# Nanobody recognition of a bacterial metallo-beta-lactamase domain-containing protein

The target is a bacterial metallo-beta-lactamase domain-containing protein: MLRLERWTEPLAESNCYLLGEAGRAVVIDPNDPRGPLERLEALGWTPERILLTHEHCDHMAGLEALRNRWPGVRVAATAACSAGLGDTRLNMTRRMEVYLAFRGKPGVSYPPFVCRPADETYEHAWEYVWRGHRLRAVALPGHTPGSAGIFLDGDTFFSGDYLIPGEEVILRLPGGSETDYRAVTEPILRGLPPGLRICPGHGEPYILTGKE

The starting nanobody, numbered sequentially along its chain, is: QVQLVESGGGLVQAGGSLRLSCAASGLIFDYYSMAWFRRAPGKEREFVAAINNVLEKPYYADSVKGRFTISRDHAKNTVSLQMNSLRPEDTAVYYCAAGLSANIAELRRPENLDYWGQGTRVTVSA

In silico complex, binder last:
């Protein structure tokens, strides 16, 4: 039976999602070098795939730790996300201390870092069947150039930094684009069907309603 | 320039089968939900089938469910409608349409589709 686990990183309050079945896992947004790894070990789960919703460090800071622990794991991301992993401006590591201070957590040291590129990249859409479960990723640029949404089995959507309850989308950070968001991403997000389970990059999962 | 071009229409006897195809160009196919609508003589356009852009789930009007199958081919940028067990009341001009919504309630309404083909005629004789 497929299990969904969420691990929330305490500084940025970002979410990592772990999909587990039969001792194997898919990881979405390994957000910390320790938490997701320790959770996977406690569950006895071996990750086979890592998927990224976008290139910001609070959603991928554990990427290299998981790769080092499980060298067989494969990473998929948009081409733009993959490129942004290696750029401290685009991945926000350079500005993370300022961001945390703005969020009421001043004085935290956050040295900039980069990650290796993804093992697989896509431009618009990517599809993978994992143990009979369908994963479909769709590029949704706006928040970052490399942003994507990930659908699981047609009933669950990992939205990254879109559709966060009580939060407006942030489009002003390095690489962000209101033009990309308005042209394609916003219409797609507005068109999502009611009943879909939204698993955002921050905050609690919820069921999408038809209310405006 | 976005173009949707339908093909595969024709004359067929009741109980027969026909396969419609719609070739899409000038758009990023992976972002669009695809739909088929039809217009019988003297009637308004009615929804037939859709396949949404992000979930790839098919949806059908009750009148065609079990008889028609929508599918899409991302490599060829085509959406197809396999029509089996055809009836005279299926006689219509069939239109391919594209829109960015994944919500079936929106896809069933013609005003929410951004692009339309010119249509292909299907005639089902008794």
């Amino acid at each position: 039976m497929l299990r969904l686990e969420r691990w929330t990183e305490p500084l940025a309050e970002s979410n990592c999602y772990l999909l587990g079945e039969a001792g194997r896992a898919v990881v979405i947004d390994p957000n910390d070098p320790r938490g997701p790894l320790e959770r996977l070990e406690a569950l006895g789960w071996t990750p086979e795939r890592i998927l990224l919703t976008h290139e910001h460090c609070d959603h991928m800071a554990g990427l290299e730790a998981l790769r080092n622990r499980w060298p067989g794991v494969r990473v998929a991301a948009t081409a733009a996300c993959s490129a942004g992993l290696g750029d401290t401006r685009l991945n926000m590591t350079r500005r993370m201390e300022v961001y945390l201070a703005f969020r009421g957590k001043p004085g935290v040291s956050y040295p900039p870092f980069v990650c290796r590129p993804a093992d697989e990249t896509y431009e618009h859409a990517w599809e993978y069947v994992w143990r009979g479960h369908r994963l479909r990723a769709v590029a949704l640029p706006g928040h970052t150039p490399g942003s994507a949404g990930i659908f699981l089995d047609g009933d669950t959507f990992f939205s990254g930094d879109y559709l966060i309850p009580g939060e407006e989308v942030i489009l002003r950070l390095p690489g962000g684009s209101e033009t990309d968001y308005r042209a394609v991403t916003e219409p797609i997000l507005r068109g999502l069907p009611p009943g879909l389970r939204i698993c955002p990059g921050h905050g609690e999962p919820y069921i999408l309603t038809g209310k405006e | 320039q976005v173009q949707l071009v339908e093909s595969g229409g024709g004359l067929v006897q009741a109980g027969g089968s026909l396969r419609l195809s719609c070739a899409a160009s000038g758009l990023i196919f992976d972002y669009y939900s695809m739909a088929w609508f039809r217009r019988a003589p003297g009637k308004e356009r009615e929804f037939v089938a859709a396949i949404n852009n992000v979930l790839e789930k098919p949806y059908y009007a009750d009148s065609v469910k079990g008889r028609f199958t929508i599918s899409r081919d991302h490599a060829k940028n085509t959406v197809s409608l396999q029509m089996n067990s055809l009836r005279p009341e299926d006689t219509a001009v069939y239109y391919c349409a594209a829109g960015l919504s994944a919500n079936i309630a929106e896809l069933r309404r013609p005003e929410n589709l951004d692009y339309w083909g010119q249509g292909t005629r299907v005639t089902v004789s008794a």

All structures and effects on binding described here are computed, not measured.

## Step 1: L100R

The binder's L100, in CDR3, rests against the target's helical P187. Replacing it with arginine is predicted to improve binding, and the variant becomes the incumbent. R100 keeps the proline contact and adds a hydrogen bond to the backbone of target V184. Elsewhere, target R136 gains a salt bridge to binder D30 and loses a backbone hydrogen bond with binder V54, so the benefit may not be purely local.

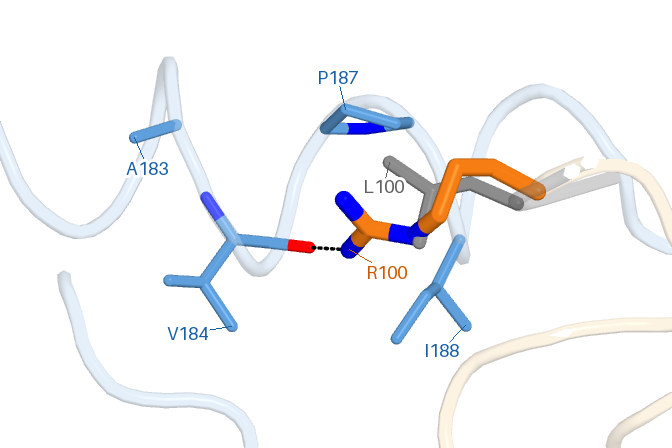
L100R near target V184 and P187, with the old side chain gray, the new one orange and target residues blue. These views use one predicted model apiece and draw its polar contacts as dashes; the discussion ignores those that don't recur across predictions.

## Step 2: I28Q and E56W

In CDR1, I28 touches target H124, while E56 in CDR2 lies against target R134. Changing them to glutamine and tryptophan gives a large predicted loss. No reliable bound arrangement emerges, and the effects of the two changes cannot be separated.

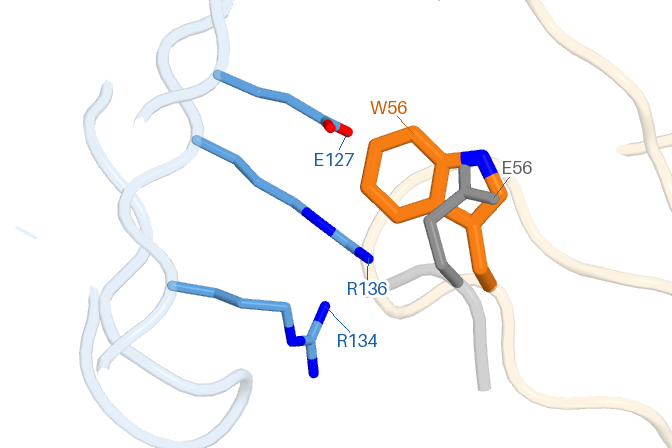
E56W beside target E127, R134 and R136.

## Step 3: L55T and E56D

This step shortens two CDR2 neighbours: L55, which contacts target F151, G154 and P193, and E56, which contacts target R134. The pair ranks far worse and cannot be placed with confidence. Threonine may be too small and polar for the leucine's largely nonpolar patch, although the aspartate could also contribute.

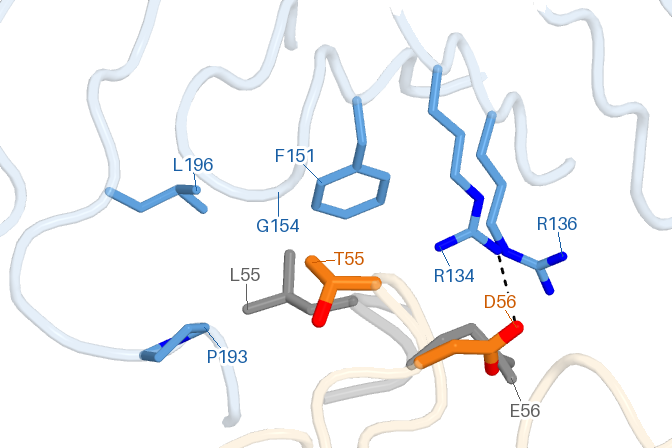
L55T and E56D with target R134, R136, F151, G154 and P193.

## Step 4: N53Q

N53 in CDR2 only grazes target R136. Lengthening it to glutamine is predicted to impair binding severely, leaving the complex poorly defined. So light a contact does not explain the result.

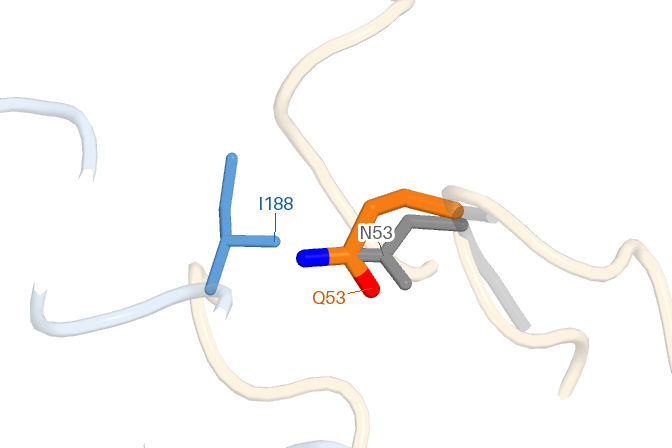
N53Q shown with target I188.

## Step 5: D30Y

Tyrosine replaces D30, a CDR1 residue that touches target A125 and forms a salt bridge with target R136. The change is predicted to be strongly deleterious. There is no dependable structure to inspect, but the ring may be too bulky for this site, and it cannot form the salt bridge.

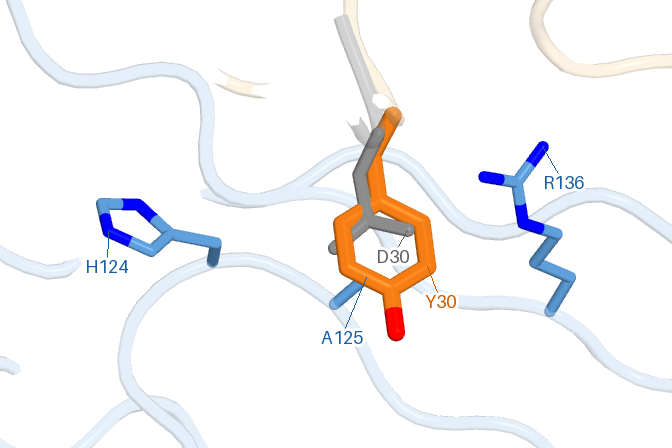
D30Y near target H124, A125 and R136.

## Step 6: R100E

Glutamate reverses the charge of binder R100, which meets the target at P187 and the backbone of V184. The variant ranks worse than the incumbent. E100 retains the proline contact but loses the hydrogen bond, presumably because a carboxylate cannot donate one to a backbone carbonyl. The salt bridge between binder D30 and target R136 also disappears.

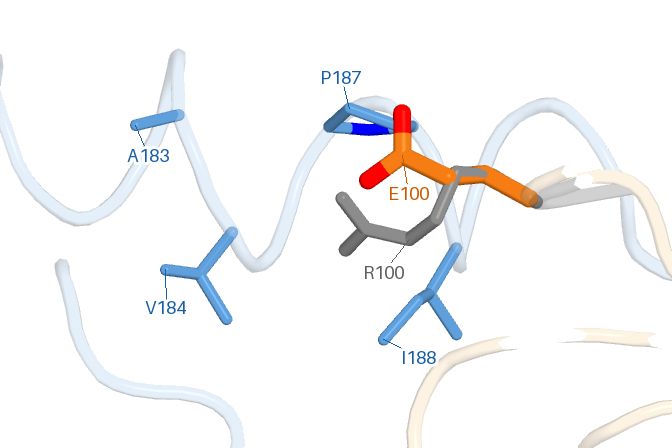
R100E alongside target A183, V184, P187 and I188.

## Step 7: Y31T and S101Q

Y31 in CDR1 nestles among target H124, V138, V184 and I188 and hydrogen-bonds to the backbone of target A139. S101 in CDR3 just brushes target G191. With threonine and glutamine in their places, the design ranks far worse and has no convincing placement. Removal of the well-connected ring is the likelier cause, though this step does not isolate it.

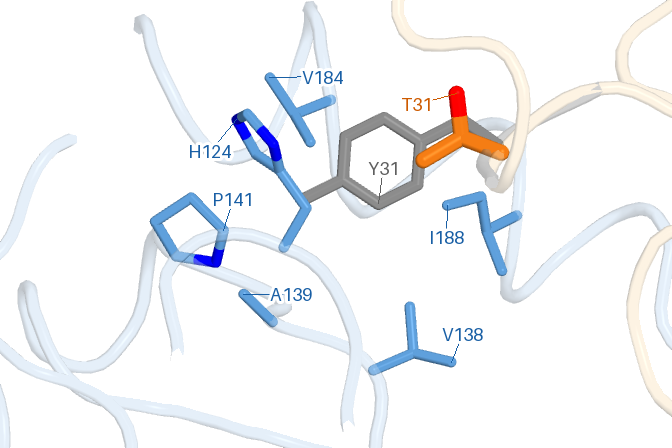
Y31T, laid onto the earlier design's pose, among target H124, V138, A139, V184 and I188.

## Step 8: Y31G

Glycine now replaces binder Y31 alone, removing the side chain that spans the target's strand at V138 and helix at V184. The predicted loss is large, and the binding geometry becomes uncertain. The tyrosine probably acts as an anchor, although glycine may also loosen the loop.

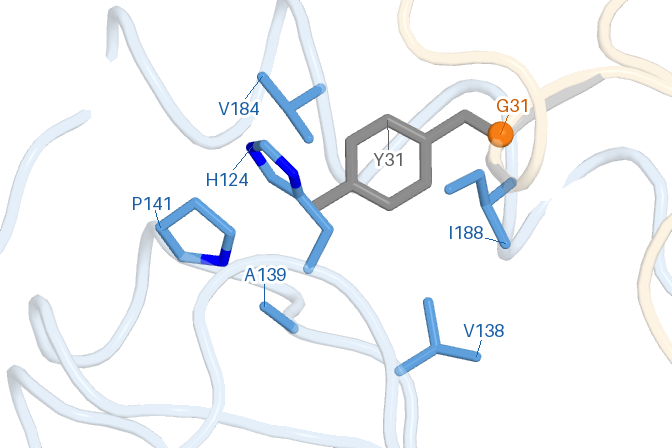
Y31G, superimposed on the earlier design's pose, with target V138, A139, V184 and I188.

## Step 9: D30A and N52S

Alanine replaces binder D30, the partner of target A125 and R136, and serine replaces N52, a CDR2 residue with no persistent target contact. Together they are predicted to be beneficial, and both are carried forward. A30 only skims target H124, A125 and R136, S52 still lacks a steady partner, and binder V54 gains contact with target V138.

Neither change can be credited alone. The D30 salt bridge does appear dispensable, which suggests that bulk was the greater problem for D30Y.

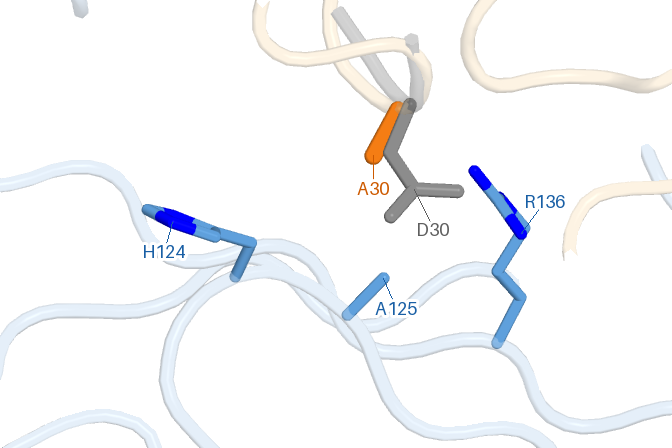
D30A beside target H124, A125 and R136.

## Step 10: I28T and E56D

In the new incumbent, I28 touches target H124, and E56 lies against target R134 and R136, forming a salt bridge with the latter. Substituting threonine and aspartate is predicted to impair binding. T28 preserves the histidine contact, while D56 pairs with target R134 and sits near the negatively charged target E127. Repulsion there is a plausible cause, though a cost from T28 cannot be excluded.

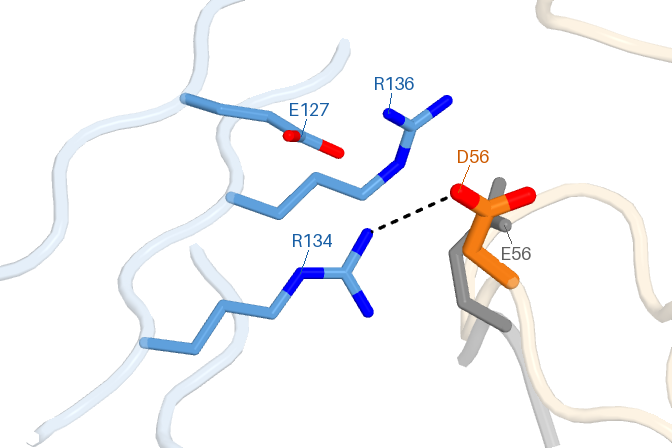
E56D among target E127, R134 and R136.

## Step 11: R100L

Binder R100, now touching target P187 and hydrogen-bonded to the backbone of target A183, reverts to leucine. The change is predicted to be neutral, and the incumbent keeps its arginine. L100 holds the proline contact, binder V54 regains its backbone hydrogen bond to target R136, and binder E56 loses contact with target R134. Arginine's earlier advantage thus seems to depend on the surrounding sequence.

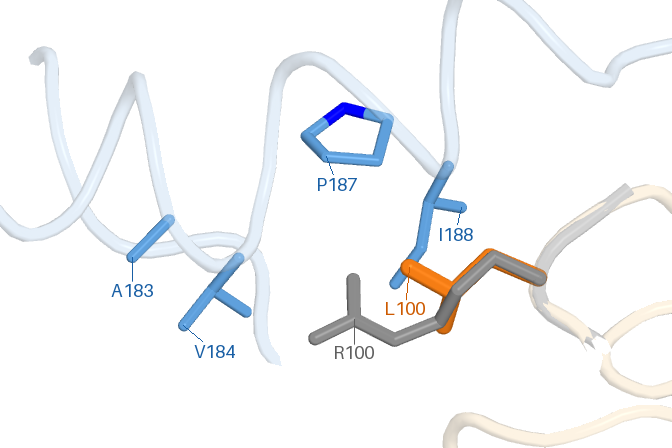
R100L near target A183, V184 and P187.

## Step 12: E56L and P58T

Leucine removes the charge of binder E56, which contacts target R134 and is salt-bridged to target R136. Threonine replaces P58, a CDR2 residue without a steady target partner. The result is a predicted gain, and both changes enter the incumbent. L56 leans on target R136, T58 makes no lasting contact, and binder A30 settles against target H124.

Leucine may suit the aliphatic part of the arginine while keeping negative charge away from target E127. Alternatively, removing the proline may let the loop adjust.

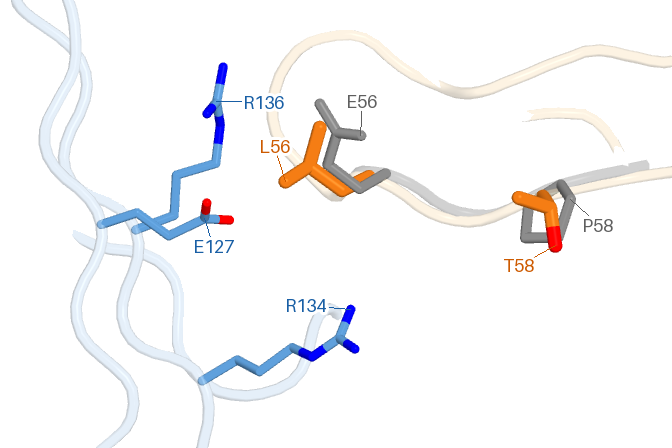
E56L and P58T with target E127, R134 and R136.

## Step 13: Y31G

Glycine is tried in the updated incumbent, where Y31 contacts target V138, A139, V184 and I188. The variant ranks far worse, with no trustworthy model of the complex. The intervening changes apparently have not relieved the dependence on this tyrosine.

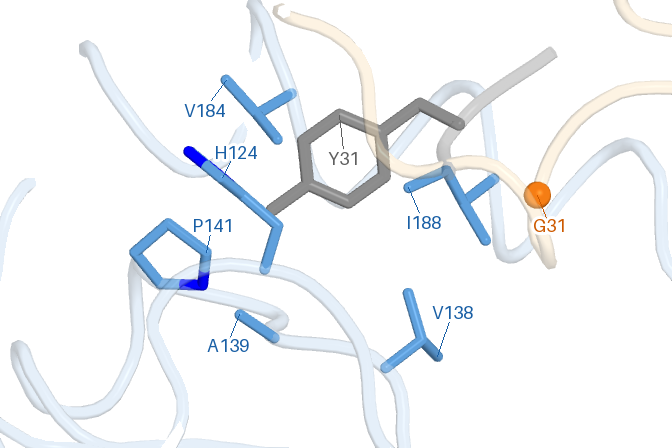
Y31G amid target V138, A139, V184 and I188.

## Step 14: Y31I and S101Y

Isoleucine takes the place of binder Y31 between the target's strand and helix, and tyrosine replaces binder S101, now hydrogen-bonded to the backbone of target G191. The combination is predicted to be highly deleterious, and its placement is unresolved. Hydrophobicity alone may not substitute for the ring and hydrogen bond of Y31, but crowding at position 101 is also possible.

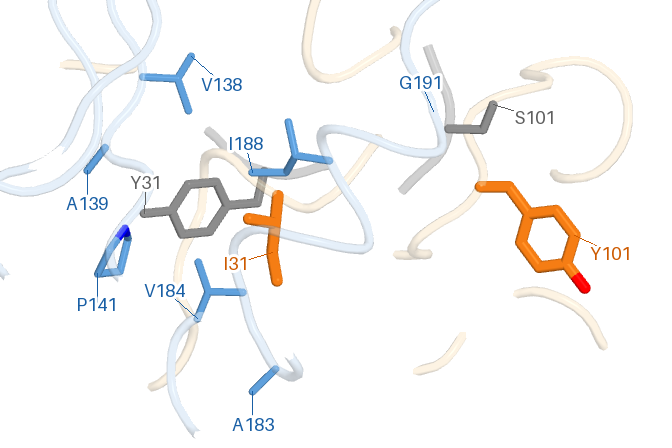
Y31I and S101Y with target V138, A139, V184, I188 and G191.

## Step 15: N103W

N103 in CDR3 touches target P193 and shares a backbone-to-backbone hydrogen bond with target G191. Tryptophan here is predicted to improve binding and is retained. W103 preserves both interactions and also reaches target P194. Aromatic faces stack well against proline rings, which probably accounts for the gain.

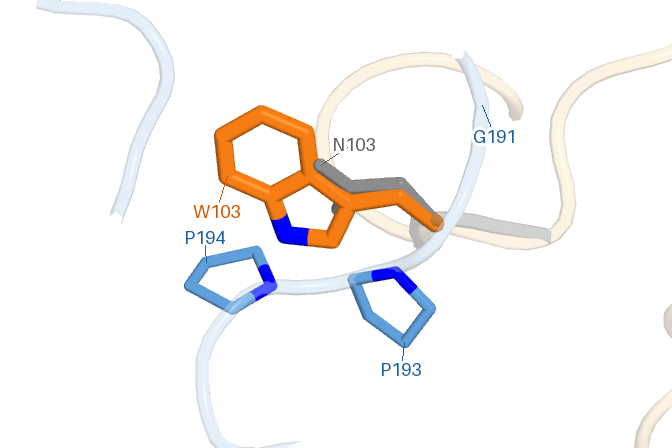
N103W beside target G191, P193 and P194.

## Step 16: W103F

Phenylalanine puts a smaller ring in place of binder W103, which covers target P193 and P194. This variant ranks worse, so tryptophan stays. F103 keeps both proline contacts and the backbone bond to target G191, but a salt bridge between binder E106 and target K211 is lost. That loss or the reduced ring surface may explain the difference.

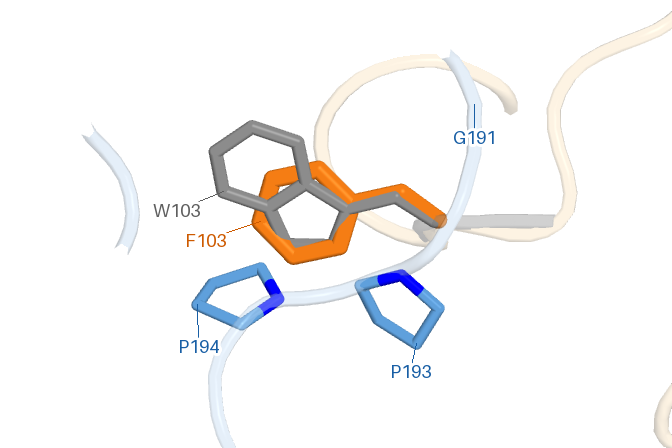
W103F beside target G191, P193 and P194.

## The final design: D30A, N52S, E56L, P58T, L100R and N103W

The best design is the incumbent from step 15, which ranks far better than the starting nanobody and has a confidently predicted interface. Its sequence is: QVQLVESGGGLVQAGGSLRLSCAASGLIFAYYSMAWFRRAPGKEREFVAAISNVLLKTYYADSVKGRFTISRDHAKNTVSLQMNSLRPEDTAVYYCAAGRSAWIAELRRPENLDYWGQGTRVTVSA

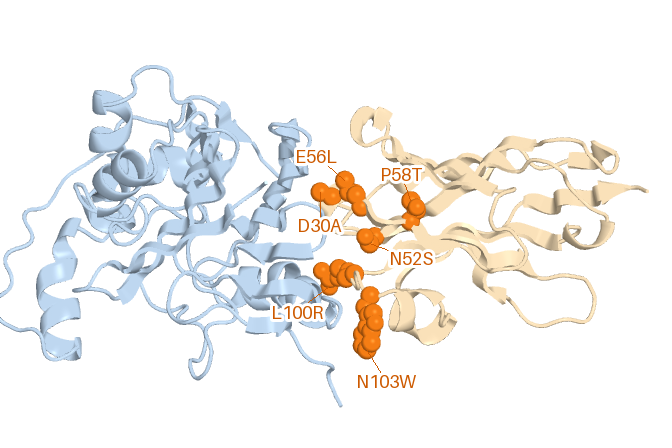
The final complex, with the target pale blue, the binder pale orange and side chains that differ from the start as orange spheres.

## What this target wants from a binder

In CDR1, the predictions favor tyrosine at position 31, set against target V138, V184 and I188 and hydrogen-bonded to the backbone of target A139. Every variant lacking it ranks far worse. Next door, position 30 accepts a small residue but not tyrosine.

In CDR2, they favor keeping N53, followed by aliphatic residues. V54 and L55 cover target F151, L56 lies on target R136, and the loop's backbone bonds to target R134 and R136. Variants with aspartate or tryptophan at 56, or polar replacements for I28 or L55, all rank lower, though each carries a second change.

In CDR3, they favor tryptophan at 103 against target P193 and P194, with binder residues 101 to 103 bonding to the backbone of target G191 and binder E106 pairing with target K211. Position 100 takes arginine or leucine against target P187, while glutamate is best avoided. Overall, the predictions favor close nonpolar packing and backbone hydrogen bonds, with no need for a salt bridge to target R136.